Mutating a minibinder against a Psychrobacter DUF1285 protein

The starting design was a 64-residue minibinder modelled against a DUF1285 domain-containing protein from Psychrobacter. All structures and effects described here came from calculation, and none was measured in an experiment.

Target sequence: MNDSTKPQNDFQNPQSDQTSTPDQTSNFDQNSQSDTDPLDSAMAHLSQYLKSATEQQQSLQIPPLKDWHPTQIGKIDIVIKANGDWWHEGRPIARKSLVRLFASVLWQEVIDGKITYFLKTPVQKLKIHVEDAPLLVNDVAVVMDKDVSFLEFSTTTGDVFRLDAEHPIGLRPFYPPSLAQKTLINDPDIRPYILVRDQLTALINRNTFYHLIDIGELVEVGGQSSLLLTSGGKNYRLVMPKLDKNFY

Starting design: MRGPMTGKDIRDEAEAARLKKVIRVLLAELGEDLEIADLDLPILRLTYQIYADPYERVVIRGEN

Predicted starting complex, target first:
Amino acid sequence: MNDSTKPQNDFQNPQSDQTSTPDQTSNFDQNSQSDTDPLDSAMAHLSQYLKSATEQQQSLQIPPLKDWHPTQIGKIDIVIKANGDWWHEGRPIARKSLVRLFASVLWQEVIDGKITYFLKTPVQKLKIHVEDAPLLVNDVAVVMDKDVSFLEFSTTTGDVFRLDAEHPIGLRPFYPPSLAQKTLINDPDIRPYILVRDQLTALINRNTFYHLIDIGELVEVGGQSSLLLTSGGKNYRLVMPKLDKNFY
Amino acid sequence: MRGPMTGKDIRDEAEAARLKKVIRVLLAELGEDLEIADLDLPILRLTYQIYADPYERVVIRGEN
Repeated sequence: MNDSTKPQNDFQNPQSDQTSTPDQTSNFDQNSQSDTDPLDSAMAHLSQYLKSATEQQQSLQIPPLKDWHPTQIGKIDIVIKANGDWWHEGRPIARKSLVRLFASVLWQEVIDGKITYFLKTPVQKLKIHVEDAPLLVNDVAVVMDKDVSFLEFSTTTGDVFRLDAEHPIGLRPFYPPSLAQKTLINDPDIRPYILVRDQLTALINRNTFYHLIDIGELVEVGGQSSLLLTSGGKNYRLVMPKLDKNFY
Repeated sequence: MRGPMTGKDIRDEAEAARLKKVIRVLLAELGEDLEIADLDLPILRLTYQIYADPYERVVIRGEN
């Protein structure tokens, strides 16, 4: 019988892998059945599950956030910048895999009429700061599915989704938070956004929006321009928003 | 480092060390290559808490 493998990996629950077992008998094997330590077998099953789930998807895997009811409510110094970069403690989080992991647990709630953003785990719900949108679209493509064309968007953090009724697109004004809104921003920056998941929106970056204009059709009616997009056999229009006079 | 470590600093370093050990096992089993040595304790806690739920679902609870 052979040793299961080993793994040089040091997964170690504090359970004492050096119980008095005979040394090492481990190896790869699914083949050798009766000599496997039950704890090692449980860890091997976890590894297989996690690997299989990751390999089955190219897109970001979203945990079941709504099933989590954390009891620890707090905050963490993480800022999602308007350009989509993530910062912690005043330094960029440069590792894309870490940013992608944390983006998978983005959560938002409306508190006192204001959207508040969090990172949510089974243990904690931690408030974060978001300068514009929590997600950023950096790619769009026309894809065919059963002879119907769709517009497919990708975020910098691994979401892939299509323009359809569940992911509406729109133009909205952006008001920088660094100024009092009452100090007369007369011509706010109009930016494109799309709903991605769970009420979370993405800003569509400038280059992707230019590609979207090339894919779509600009239409003028009564002196007002709009962008007509077709996806899944349905039409979607981006029109300029009406500005709120209270922002003058 | 600016001065001697406090008792809280010692406990935080011990927790961070334990979390790094567990996270390294999870990453190795996933085939992931995330470097975690320079991550601070709040980030390590988040990382572990996100990864640990799949483990609890598969191994402890018996879910698919």

The binder sat on the target mainly through its second helix and the loop before it. Its L34, L39, I43, L46, I50 and Y51 covered a hydrophobic patch formed by the target's helical residues L98, L101, F102 and V105, while its P42 rested on target I76. Polar contacts bordered the patch: binder D38 formed a salt bridge with target R95, binder D40 hydrogen-bonded to target H88, and binder Q49 to target T121 and Q124.

The first design changed P to L at position 42, which was predicted to be severely damaging. The proline, early in the second helix, had lain against target I76, and with leucine no reliable bound arrangement emerged. Both residues are nonpolar, so proline's compact shape, or the way it constrains the backbone, probably mattered.

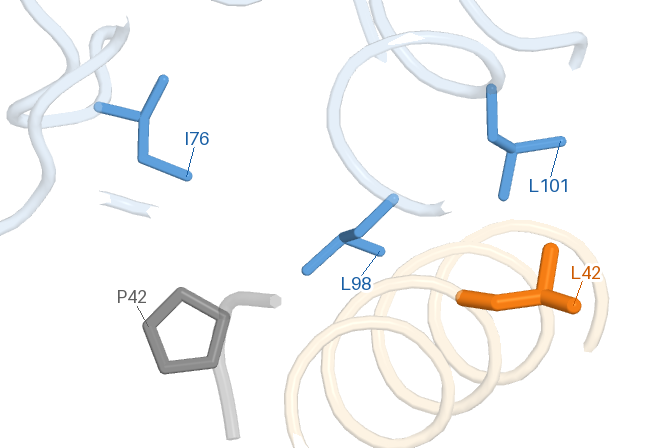
P to L at position 42, overlaid on the earlier pose near target I76, L98 and L101, with the old side chain gray, the new one orange and target residues blue. These views use one predicted model apiece and draw its polar contacts as dashes; the description keeps to bonds found in a majority of the models.

The next design combined D to R at position 40, P to V at 42 and I to N at 43. It was predicted to destabilize the complex greatly, and the binder could not be placed with confidence. The mutations replaced the hydrogen-bond partner of target H88, removed the proline, and put a polar amide where isoleucine had met target L98 and F102. Any of these could have been responsible.

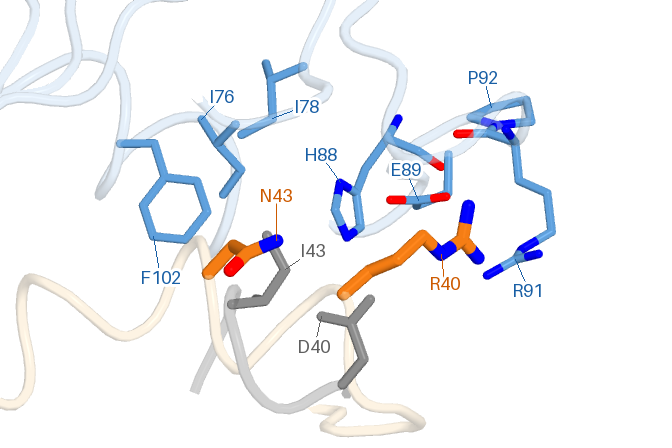
I to N at position 43 and D to R at 40, overlaid on the earlier pose near target H88, E89 and F102.

L to T at position 26, Q to M at 49 and I to H at 50 were together predicted to be highly damaging, leaving the binding mode uncertain. Binder L26 had only grazed the target. The likelier causes were methionine's inability to reproduce the hydrogen bonds to target T121 and Q124, and a polar histidine facing target L101, F102 and V105.

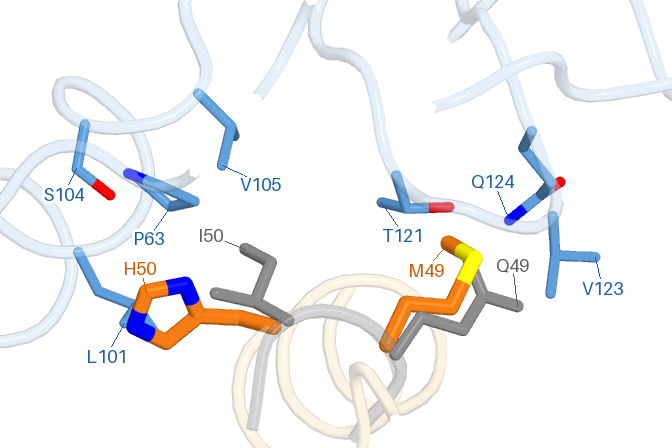
Q to M at position 49 and I to H at 50, overlaid on the earlier pose near target L101, V105, T121 and Q124.

A design with G to K at position 31, L to I at 46 and Y to L at 51 was predicted to be advantageous, and became the best design so far. Binder I46 stayed on target F102 but exchanged target L119 for L126. Binder L51 covered target L101 as the tyrosine had, and position 31 made no lasting contact before or after. The binder also shifted, bringing its R57 against target P64. The aliphatic pair may have fitted the patch more closely, though no mutation was tested alone.

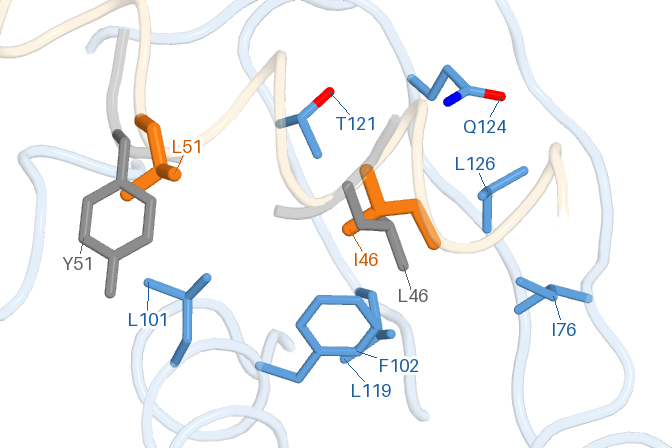
L to I at position 46 and Y to L at 51, with target L101, F102, L119 and L126.

On this new background came K to E at position 21, R to G at 45 and L to I at 51, a set predicted to destabilize the complex sharply. Isoleucine still touched target L101, and the other positions had offered little direct contact. However, the binder moved so that its D40 lay near target E89, another negative charge. That repulsion, or a helix loosened by glycine, may have contributed.

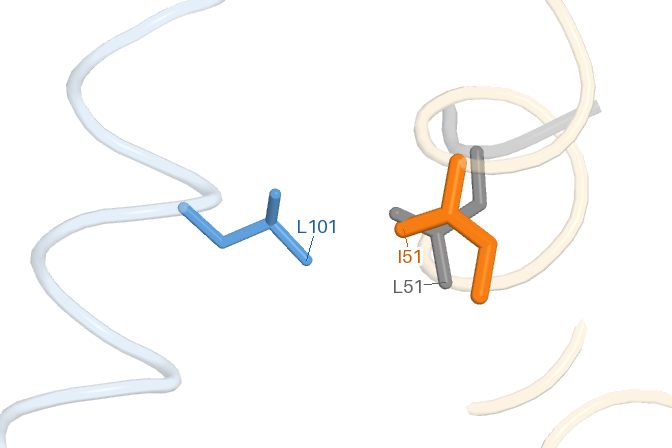
L to I at position 51 beside target L101, with the old binder overlaid on the new pose.

N to Q at position 64 was predicted to be tolerated. The pose moved, but neither amide at the binder's C-terminus engaged the target consistently. With nothing gained, the mutation was not kept.

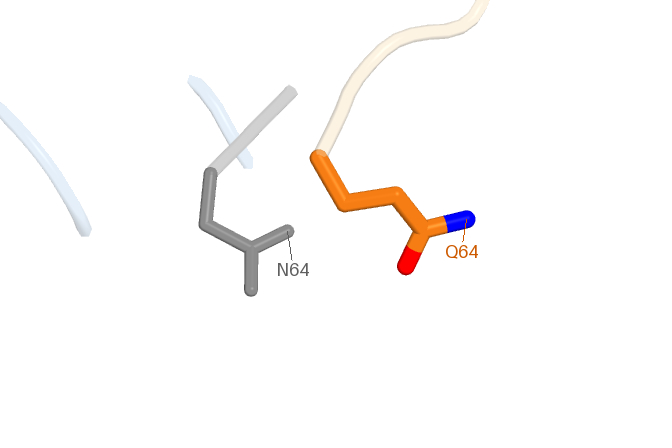
N to Q at position 64, with no target residue close enough to be drawn.

Pairing R to I at position 18 with E to W at 35 was predicted to be damaging. Position 18 stayed clear of the target. Tryptophan still lay against target R95, but the backbone hydrogen bond from position 35 disappeared, as did the salt bridge from binder D38. The bulky ring may have displaced the loop from the arginine.

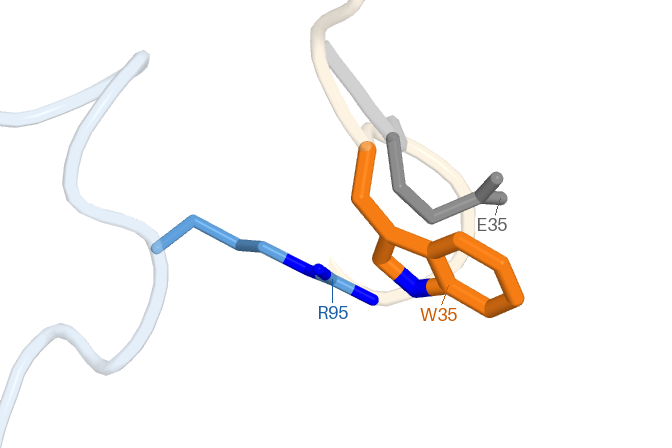
E to W at position 35 beside target R95, with the old binder overlaid on the new pose.

Another design carried E to K at position 29, D to N at 40 and I to L at 43. It was predicted to be very damaging, and yielded no dependable pose. Binder E29 had no persistent contact at this stage, whereas D40 had bonded to target H88 and I43 had nestled among target H88, L98 and F102. Their replacements looked conservative, so exact charge or branching may have mattered here, although the effects could not be separated.

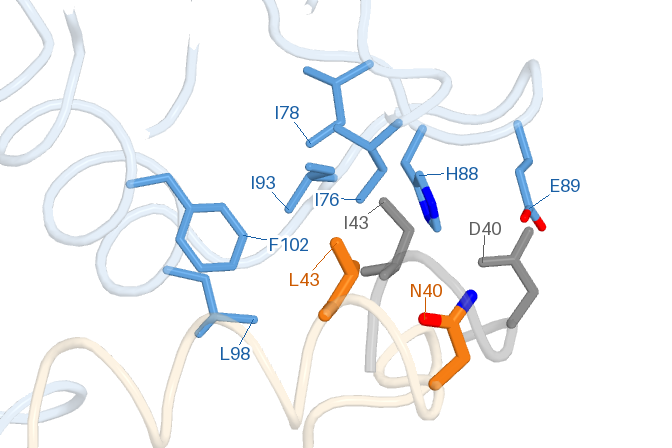
I to L at position 43 and D to N at 40, with target H88, E89, L98 and F102.

P to L at position 42 returned alongside Q to F at 49, and the pair was predicted to destabilize the complex severely. The binder again lacked a clear placement. Phenylalanine could not supply glutamine's hydrogen bonds to target T121 and Q124, but the proline mutation had already been enough to do such harm in the starting design.

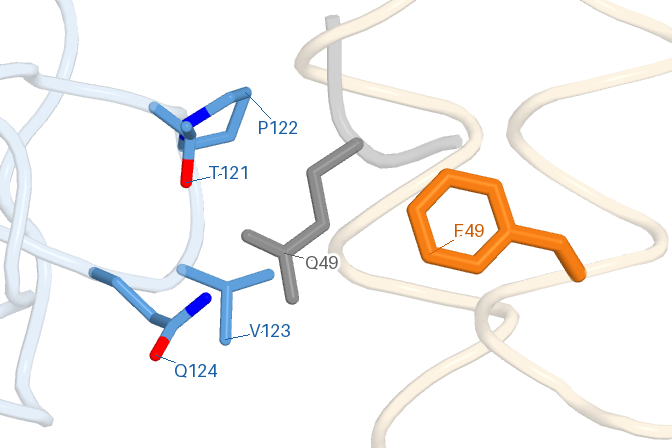
Q to F at position 49, overlaid on the earlier pose near target T121, V123 and Q124.

D to A at position 53 was predicted to stabilize the complex and was carried forward. Alanine touched target W68 and P122 just as aspartate had. As the binder resettled, its K21 reached target L39, its V25 reached target L46 and its Y55 hydrogen-bonded to target T54, while its R57 left target P64. A small, helix-favoring residue may have suited those nonpolar rings in this background, but the gain could also have come from the repositioning.

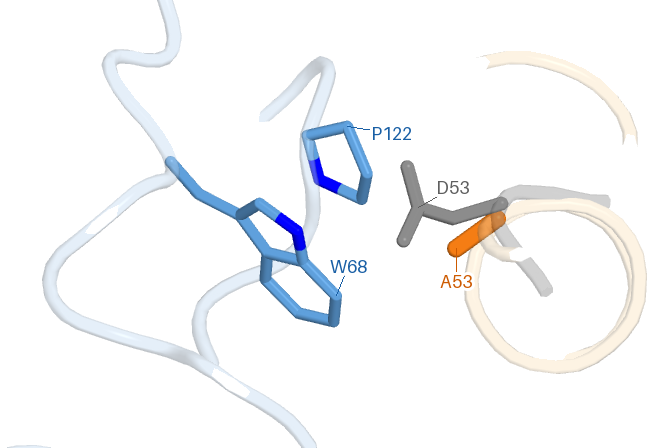
D to A at position 53 beside target W68 and P122, with the old binder overlaid on the new pose.

E to L at position 29, E to D at 32 and I to Y at 50 made up a design predicted to be strongly damaging, with no trustworthy pose. Leucine could not keep the hydrogen bond that binder E29 now made to target S47, and binder E32 had only brushed target S59. Tyrosine may have been too large for the space among target L101, F102 and V105.

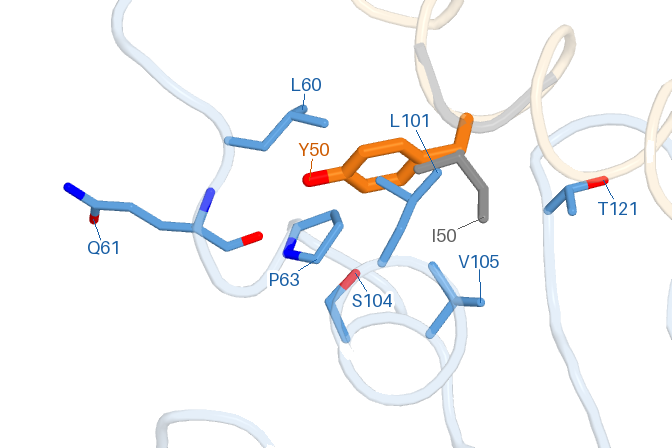
I to Y at position 50, overlaid on the earlier pose near target L101, S104 and V105.

The mutation V to I at position 59 was predicted to be neutral and was set aside. Although the pose shifted, neither side chain, late in the second helix, held a contact with the target.

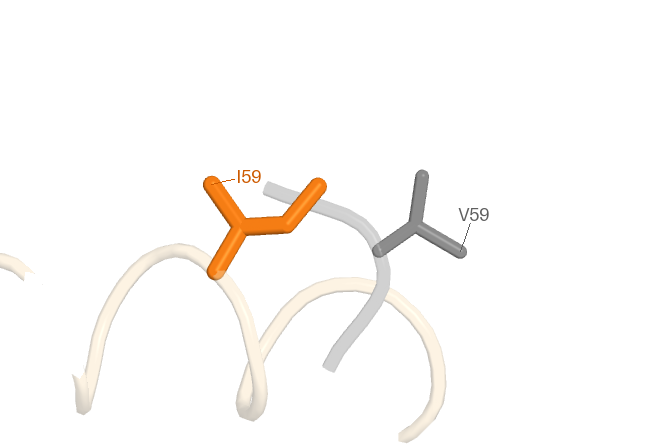
V to I at position 59, with no target residue near enough to be shown.

V to F at position 59 was predicted to be tolerated, and the best design so far stood. The longer side chain reached target Y49, while binder V25 lost touch with target M43. An added contact at the periphery thus brought no net benefit.

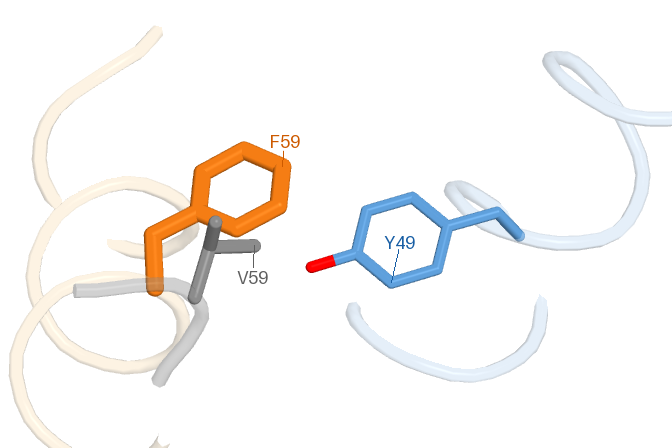
V to F at position 59, with target Y49.

Together, E to F at position 32 and P to R at 54 were predicted to be advantageous, giving a new best design so far. Where glutamate had hardly met the target, phenylalanine lay on target S97 and L101, plausibly extending the hydrophobic cover. Binder P54 had rested on target Q57, and arginine only skimmed target Q61, L101 and S104, though removing a proline may have steadied the helix. Binder I46 gained target T121 and binder R57 regained target P64, while binder K21 and V25 lost their contacts. Neither mutation could be credited alone.

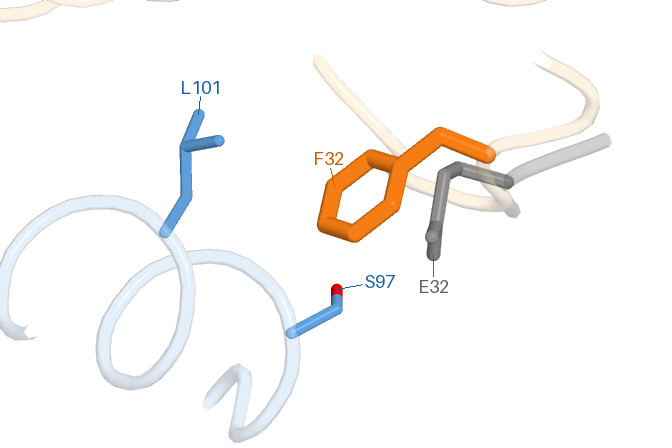
E to F at position 32 beside target S97 and L101, with the old binder overlaid on the new pose.

I to L at position 50 was predicted to leave stability essentially unchanged and was not adopted. Leucine kept target L101, F102 and V105 and also reached target W68 and T121. Binder I43 picked up target L98, while binder I46 lost target T121. Either aliphatic side chain appeared to fill this site adequately.

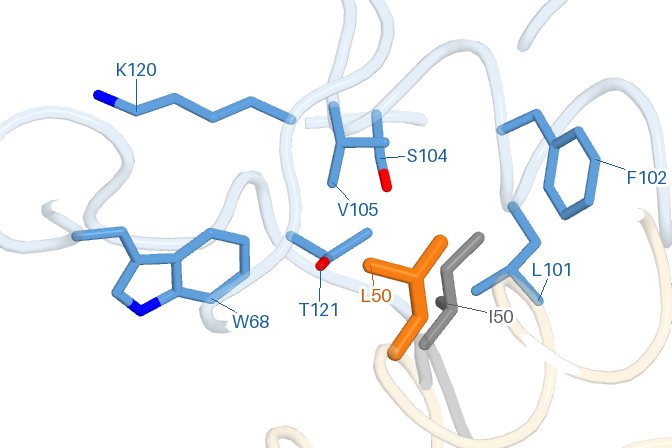
I to L at position 50, with target W68, L101, F102, V105 and T121.

A design with F to W at position 32, Y to W at 55 and R to K at 57 was predicted to destabilize the complex. Tryptophan 32 lay on target Q58 instead of S97 and L101, lysine kept only a faint touch on target P64, and position 55 remained uninvolved. A new hydrogen bond from binder R54 to the backbone of target Q61 apparently did not offset the lost packing.

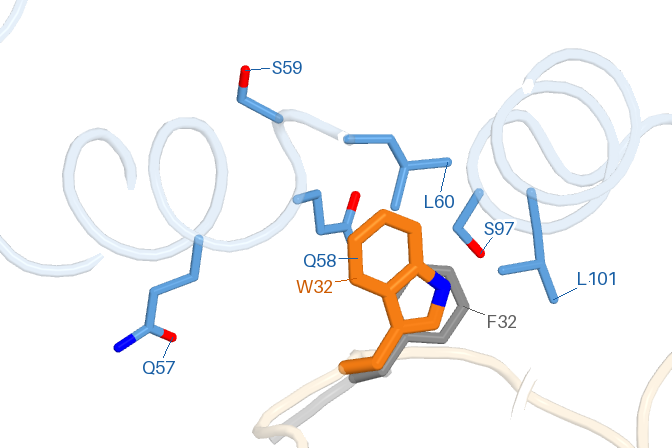
F to W at position 32, with target Q58, S97 and L101.

A to D at position 53, combined with N to Q at 64, was predicted to be tolerated and was not kept. Aspartate again met target W68 and P122, and glutamine lost asparagine's light touch on target Q61. Alanine's earlier advantage may therefore have depended on the background, and the contacts did not explain why.

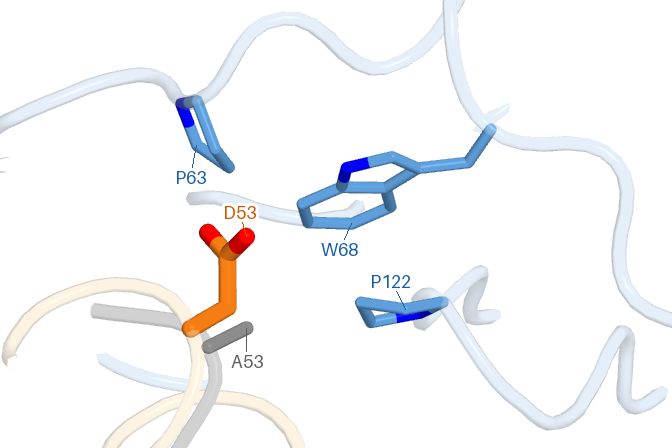
A to D at position 53, with target P63, W68 and P122.

The best design overall carried G to K at position 31, E to F at 32, L to I at 46, Y to L at 51, D to A at 53 and P to R at 54. Its interface was modelled with confidence, and its complex was predicted to be far more stable than the starting one.

Final design: MRGPMTGKDIRDEAEAARLKKVIRVLLAELKFDLEIADLDLPILRITYQILAARYERVVIRGEN

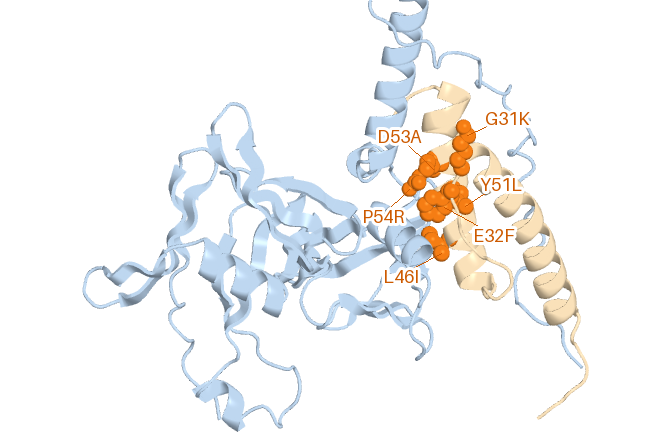
The whole final complex, with the target pale blue, the binder pale orange and the side chains that differ from the start as orange spheres.

For this target, the predictions favored hydrophobic cover over L98, L101, F102 and V105. On the binder, that meant leucines at 34, 39 and 51, isoleucines at 43 and 46, isoleucine or leucine at 50, and phenylalanine at 32. Around that core they favored proline at 42 against target I76, E35 and D38 holding target R95, D40 bonding to target H88, and Q49 bonding to target T121 and Q124. Alanine at 53 helped in one background only, and changes at 59 and 64 made little difference.

The clearest thing to avoid was replacing the binder's P42 with leucine. With less certainty, because the mutations came in groups, the predictions also disfavored polar or aromatic substitutions in the core at 43 and 50, even leucine at 43, tryptophan at 32 or 35, glycine within the second helix, and replacement of the hydrogen-bonding side chains at 40 and 49.